Side-chain replacements in a minibinder against a Streptomyces HEAT repeat-containing protein

Target sequence: MGIKPSVQLARMQTFAWDRNWDITGATREDESPTRFSWVTIGGGTGIVYLEDPYIGVNYAVITGDSVDPVAEDIRSALDCWTFEEAVSQATGSPDRDAKIRGIYIGALSASAAERDRLVSTFQRLAGDSDADIRHALLVGIGYVGPDVRLRHIAEGLCDNDPDDEVRRDAELLLEGLGRLEQ

Starting binder, 63 residues: SILEEFQAIFEALKEAKNAAPNDKELQEKLRKTYLAVPKIMGKYVSSDEDLPLYNFGYYIFAQ

Co-folded model of the target and the binder:
């Protein structure tokens, strides 16, 4: 789930402190992305907060039991991106950088119920005339992770995109996703 | 491990926090300590270096 810049690490730590979550890991000062992880009381739900310099977006990854209640608690207390905001930027912004950020935030913020709309949005963007947008789309697919329909988009770009760099990036993505599925 | 030693510190801070919820001066001191310890911990603890599910794109593209 995408987290807005006003939150940052200290606000996330305070949120976890107020809920007595147990710390399970942290990134060394010289490693990227900045990463901090917790588990809820009882150990059922894991939360990883990241400040990712590659895409320029902060986000949380929630795993295990009770994902939806924990996600809702975070969403109600912290300033989070919505999937609607992301789609609006990715499809409607005249600014290339805003479109690219919308792609990344959409990849991070789409719920299970929003997955079909994410796929439709990415299918549309795969036809964008700007190779930088098509590259950002491949990056976004990588941040979603394994999904058969998103992989098919990447395969189409790998085989047919007129830009050599987009084809190379699609190949890298498909190789990376293949390792995760083994 | 170093991580386990830091976790014990955080557990002690959490226990003190929960034992005296109405002592506002203590609560503020505990919170400040809690916020400071991760900066110290970040100098000594190595995080997971595996390709984790939650940031595939980073590990694929950020070379």
């Amino acid at each position: 789930m995408g987290i807005k810049p006003s939150v940052q690490l200290a606000r996330m730590q305070t949120f976890a402190w107020d809920r007595n979550w147990d710390i399970t890991g942290a990134t060394r000062e010289d490693e990227s992305p900045t990463r901090f992880s917790w588990v809820t009381i009882g150990g059922g739900t894991g939360i990883v907060y990241l400040e990712d310099p590659y895409i320029g977006v902060n986000y949380a990854v929630i795993t295990g039991d009770s994902v939806d209640p924990v996600a809702e608690d975070i969403r109600s207390a912290l300033d989070c991106w919505t999937f609607e905001e992301a789609v609006s930027q990715a499809t409607g912004s005249p600014d290339r950088d805003a479109k690219i950020r919308g792609i990344y935030i959409g990849a991070l913020s789409a719920s299970a119920a929003e997955r079909d709309r994410l796929v439709s949005t990415f299918q549309r963007l795969a036809g964008d005339s700007d190779a930088d947008i098509r590259h950002a789309l491949l990056v976004g697919i990588g941040y979603v992770g394994p999904d058969v329909r998103l992989r098919h988009i990447a395969e189409g770009l790998c085989d047919n995109d007129p830009d050599d760099e987009v084809r190379r990036d699609a190949e890298l993505l498909l190789e990376g996703l293949g390792r995760l599925e083994q | 491990s170093i991580l386990e030693e830091f976790q014990a510190i955080f557990e002690a801070l959490k226990e003190a926090k929960n034992a005296a919820p109405n002592d506002k001066e203590l609560q503020e001191k505990l919170r400040k300590t809690y916020l400071a310890v991760p900066k110290i911990m970040g100098k000594y603890v190595s995080s997971d270096e595996d390709l984790p599910l939650y940031n595939f794109g980073y590990y694929i593209f950020a070379q």

Binder helices 1 and 2 lay against target W17, I23 and F36. The following loop passed target R35, and helix 3 met a largely nonpolar surface around target Y54, V139 and L173. Binding was never measured, and all structures and outcomes here were computed.

1. G42K added a side chain in helix 2, where the glycine had formed a backbone hydrogen bond with target E29. Under G42K, predicted affinity did not move appreciably, and the starting design remained the running best. The lysine kept that bond and rested against target E29 and F36, apparently to little benefit.

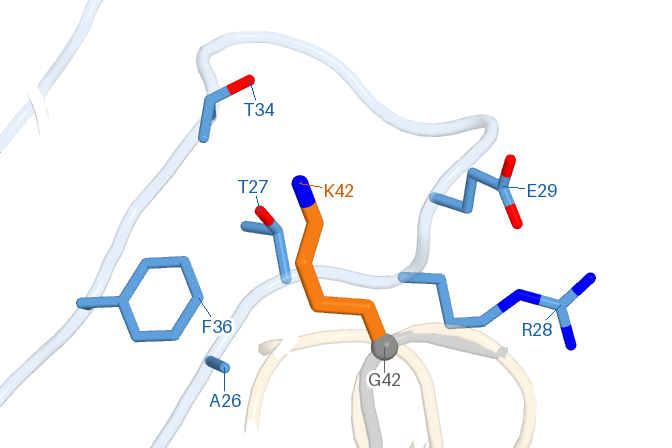
G42K near target E29 and F36, with the old residue gray, the new one orange and target residues blue. Only one of the repeated predictions is pictured each time, with dashes for its possible hydrogen bonds; some don't hold up in repeat predictions, and the text doesn't count them.

2. K17L/I60M changed helices 1 and 3. K17 had hydrogen-bonded to target N20 and the W17 backbone, while I60 touched target L172, L173 and G176. Predicted binding was impaired, and the pair was dropped. The binder could not be placed reliably. Leucine cannot make lysine's side-chain hydrogen bonds, a plausible cost, but neither replacement was tested alone.

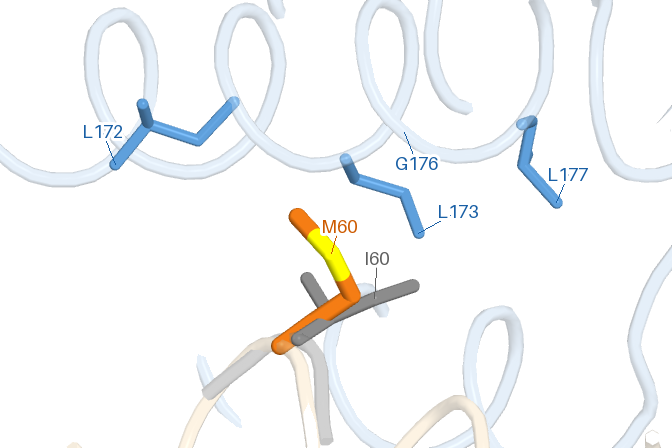
I60M beside target L172, L173, G176 and L177.

3. Y34Q/D48K/Y58K replaced a helix 2 tyrosine on target Q13 and W17, a loop aspartate grazing target R35, and a helix 3 tyrosine on target S32, P33, P53 and Y54. Predicted affinity stayed about the same, and the variant was not kept. Q34 still touched W17, K48 had no stable partner, and K58 only brushed target Y54. New packing elsewhere on target W17 and T14 may have offset the losses.

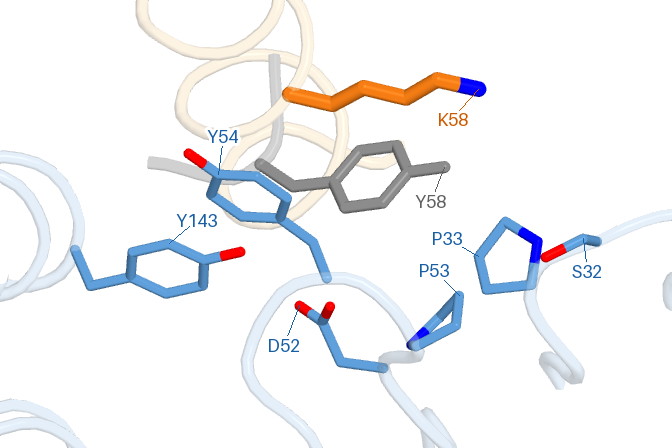
Y58K with target S32, P33, P53 and Y54.

4. K14R/S47D altered a helix 1 lysine salt-bridged to target D22 and a loop serine lightly touching target R35 and its surroundings. With the running best as the baseline, the pair kept modelled affinity near baseline and was set aside. R14 preserved the bridge and D47 formed another with R35, though exposed ion pairs often gain little over contact with water.

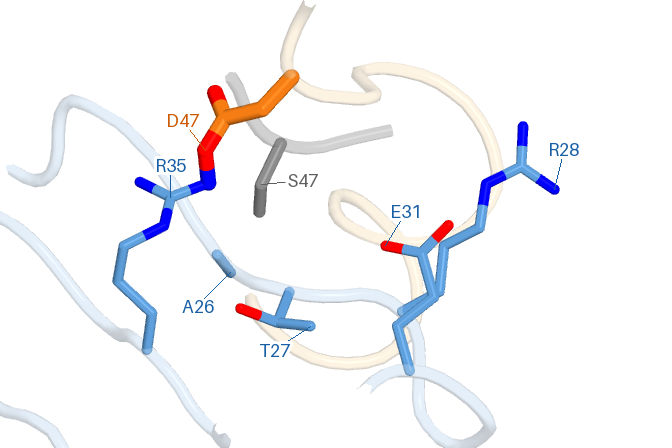
S47D near target T27, E31 and R35.

5. L30F/F61Q changed a helix 2 leucine on target W17 and a helix 3 phenylalanine among target Y54, L138, V139, D169 and L173. The takeaway was that predicted binding held roughly steady, leaving the running best unchanged. No dependable arrangement of the complex emerged, so this was weak evidence that position 61 tolerates a polar residue.

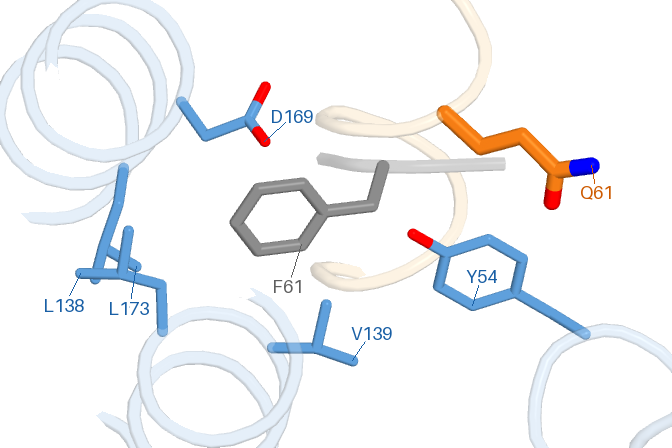
F61Q among target Y54, L138, V139, D169 and L173.

6. G42K/F56P revisited the glycine beside target E29 and replaced a phenylalanine lying on target L177 and L180. The complex was predicted to be tighter, and this variant became the running best. K42 packed as in round 1, P56 retained L180, and binder Y58 gained packing on target Y143. Since G42K alone had been neutral, the gain probably required F56P, by itself or together with K42. Position 56 begins helix 3, where proline's restricted backbone often fits well.

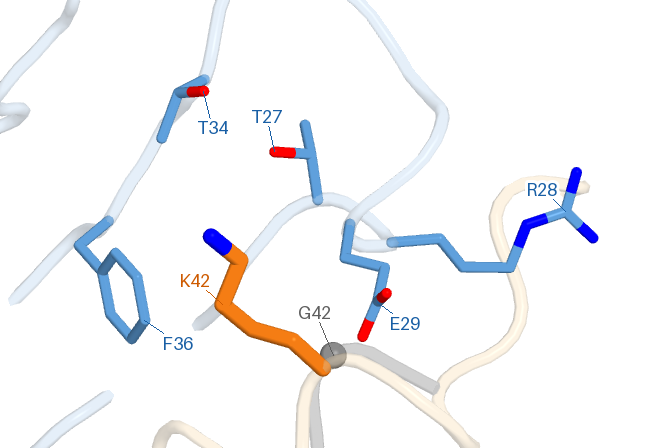
G42K beside target T27, R28, E29 and F36.

7. R31D reversed the charge of a helix 2 residue that had only grazed target W17. Under R31D, computed affinity moved downward, and the arginine stayed. The binder's placement was uncertain, and so faint an original contact did not explain the loss.

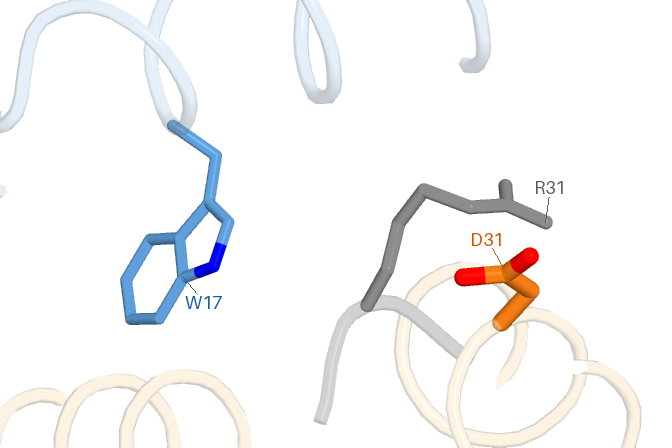
R31D next to target W17.

8. F61L put a smaller hydrophobe in place of the ring contacting target Y54, L138, V139, D169 and L173. Modelled binding was essentially preserved, and F61 was retained. Leucine reached only Y54 and V139 of that group, suggesting that partial filling of this patch could suffice.

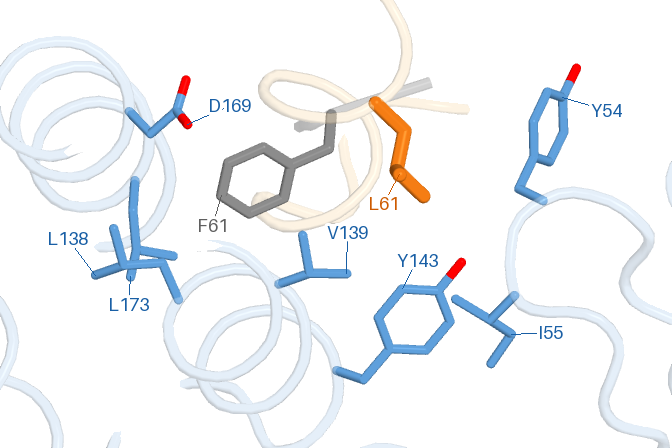
F61L with target Y54, L138, V139 and L173.

9. L3H/F61W/A62E replaced a helix 1 leucine on target G25, the same phenylalanine in its nonpolar patch, and a helix 3 alanine on target Y54. Predicted affinity went down sharply, and all three were discarded. No trustworthy bound structure resulted. Tryptophan may have crowded the patch, or glutamate may have brought an unwelcome charge, but the effects could not be separated from each other or from L3H.

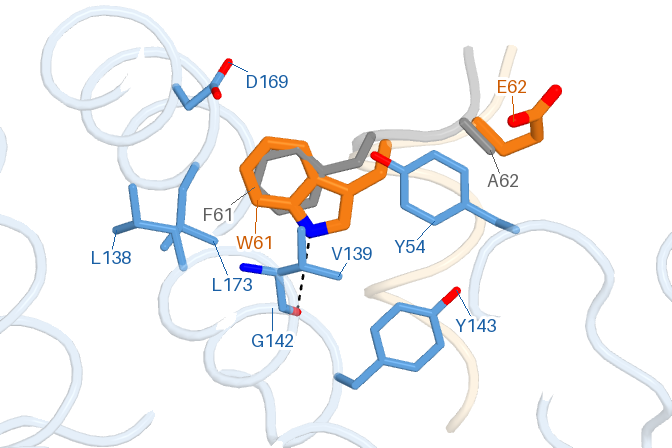
F61W/A62E near target Y54, V139, Y143 and D169.

10. K43E/Y58L changed a helix 2 lysine skimming target E29 and the tyrosine that lay among target P33, P53, Y54 and Y143 and hydrogen-bonded to the S32 backbone. Against the running best, the pair greatly lowered expected affinity and was rejected. The new contacts could not be established. Repulsion from E29 and loss of the ring were both possible causes, although Y58 had been replaced without net loss in round 3.

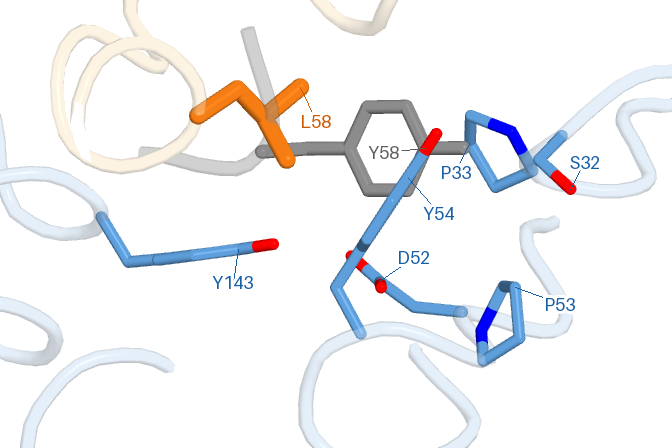
Y58L among target S32, P33, P53, Y54 and Y143.

11. L30A shortened the helix 2 leucine resting on target W17. The takeaway was that predicted binding deteriorated, so the leucine stayed. Alanine still touched W17, but a methyl group probably covered less of the indole ring.

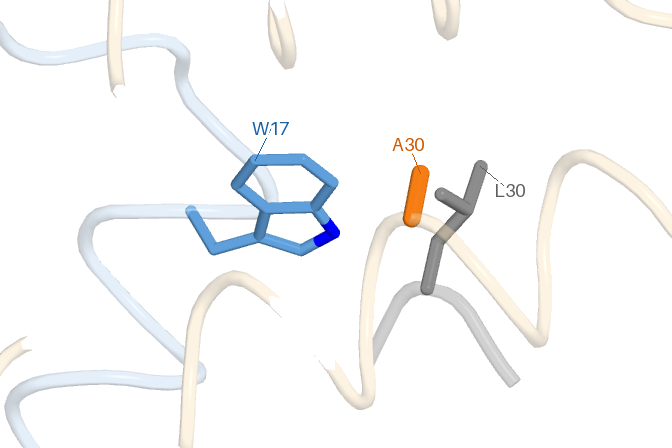
L30A beside target W17.

12. L51Q/N55S altered the loop, where L51 had leaned on target R35 and N55 had packed against target Y59 and Y143, hydrogen-bonding to the former. The modelled complex was likely tighter, and the variant became the running best. S55 kept the hydrogen bond, Q51 had no lasting contact, and binder K43, D48 and I60 gained packing on target E29, T27 and L177, respectively. The loop may have settled more favorably, though neither replacement could be credited alone.

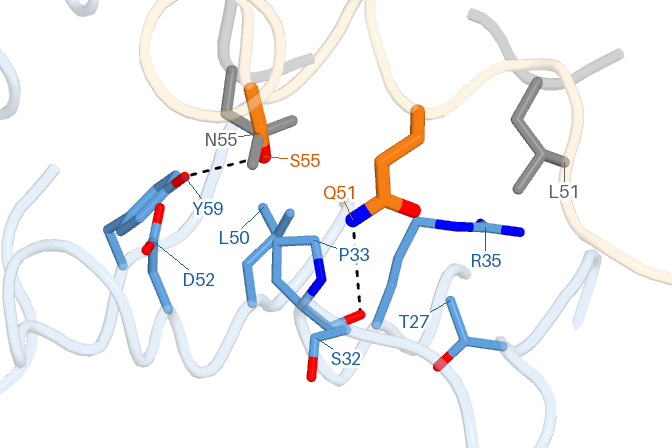
L51Q/N55S near target R35, L50 and Y59.

13. L3F/L13M replaced helix 1 leucines touching target G25 and W17, respectively. Under this pair, predicted affinity moved steeply downward, and both leucines were retained. F3 spread over target I23, T24 and G25, and M13 still met W17, while the binder loop lost a hydrogen bond to target R28 and packing on T27. The binder may have shifted, but the contacts did not explain so large a loss.

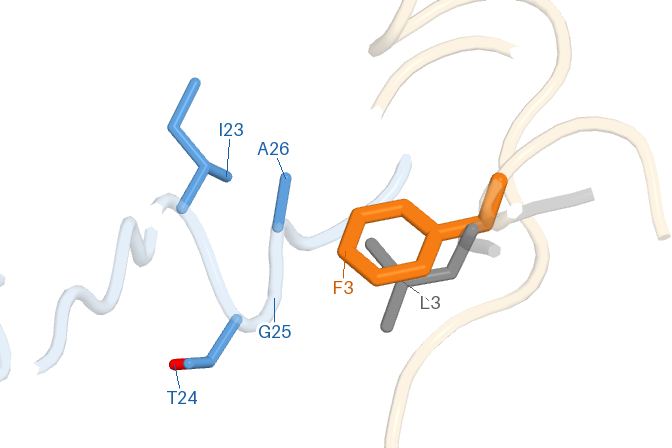
L3F alongside target I23, T24, G25 and A26.

14. P38A replaced a proline within helix 2 that lay against target F36. Computed binding was improved, and the variant became the running best. Alanine kept that contact, while binder R31 and Y34 gained packing on target W17 and I23, respectively. Restoring a backbone NH probably allowed a more regular helix, outweighing a lost salt bridge between binder D48 and target R35.

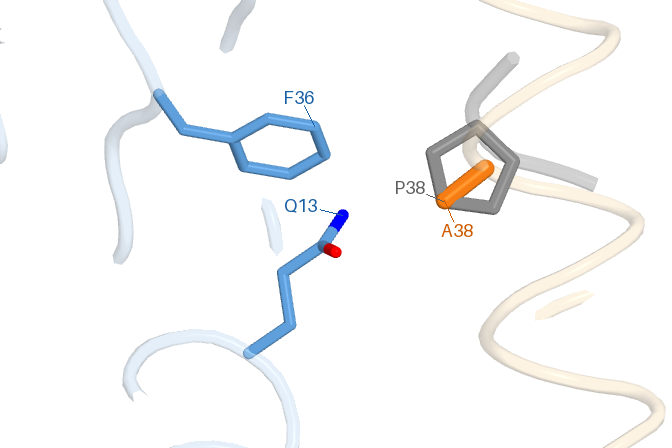
P38A with target Q13 and F36.

15. L30F, this time alone, enlarged the leucine on target W17. Predicted affinity stayed about the same, and L30 was kept. The phenylalanine made only glancing contact with W17, so its extra bulk apparently added no useful packing.

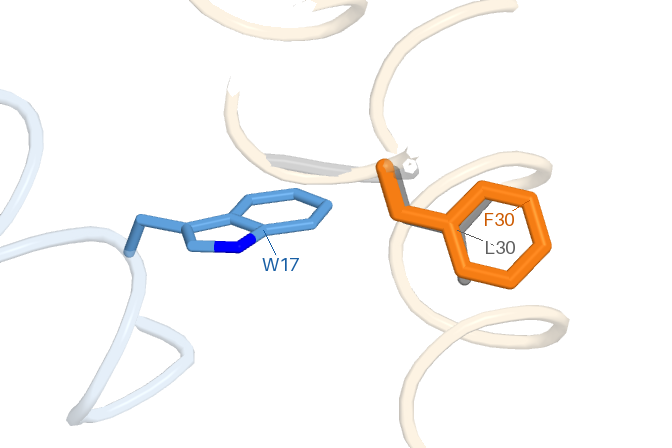
L30F next to target W17.

16. Q51L/P52A/A62G changed a loop glutamine that by then rested on target R35, a neighboring proline with no regular target partner, and the alanine on target Y54. The complex was expected to be tighter than with the running best, and all three were carried forward. L51 now met target P33, A52 brushed target L180, and G62 scarcely reached target Y54. Binder Y59 also gained packing on L180. Removing the proline may have let the loop reposition, but no variant isolated this.

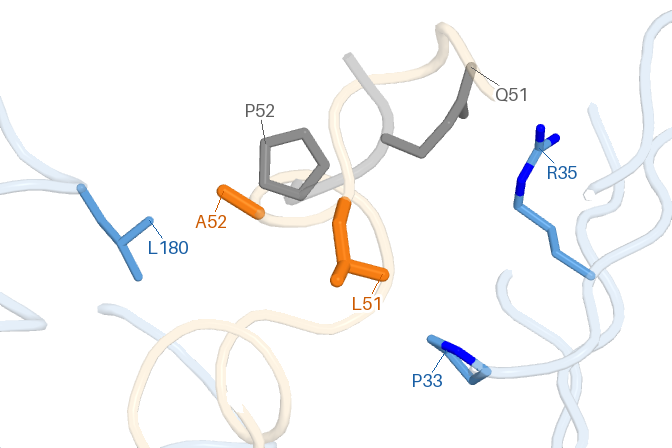
Q51L/P52A near target P33, R35 and L180.

The round 16 design was the best overall, with predicted binding far better than at the start. It carried P38A/G42K/P52A/N55S/F56P/A62G, position 51 having returned to leucine.

Final sequence: SILEEFQAIFEALKEAKNAAPNDKELQEKLRKTYLAVAKIMKKYVSSDEDLALYSPGYYIFGQ

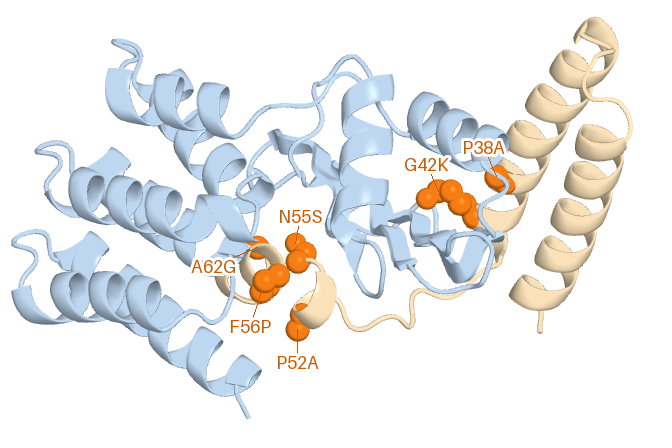
The final complex, with the target pale blue, the binder pale orange and side chains that differ from the start as orange spheres.

The predictions favored a binder that surrounded target W17 with substantial side chains, supplied by L13, K17, L30, R31 and Y34. Polar anchors lay alongside: binder Q7 bonded to the target I23 backbone, K17 to target N20, and a positive residue at 14 paired with target D22. Binder A38, M41 and K42 covered target F36, and a small hydrogen-bonding residue at 55 met target Y59. In helix 3, Y58 lay among target P33, P53 and Y143, while hydrophobic I60 and F61 covered the patch around target V139 and L173, with leucine tolerated at 61.

The predicted gains mostly accompanied changes likely to affect backbone shape, including proline at the start of helix 3 and alanine in place of proline within helix 2. The predictions argued against alanine at 30 and aspartate at 31, and, as combinations only, against K17L/I60M, L3F/L13M, K43E/Y58L and L3H/F61W/A62E.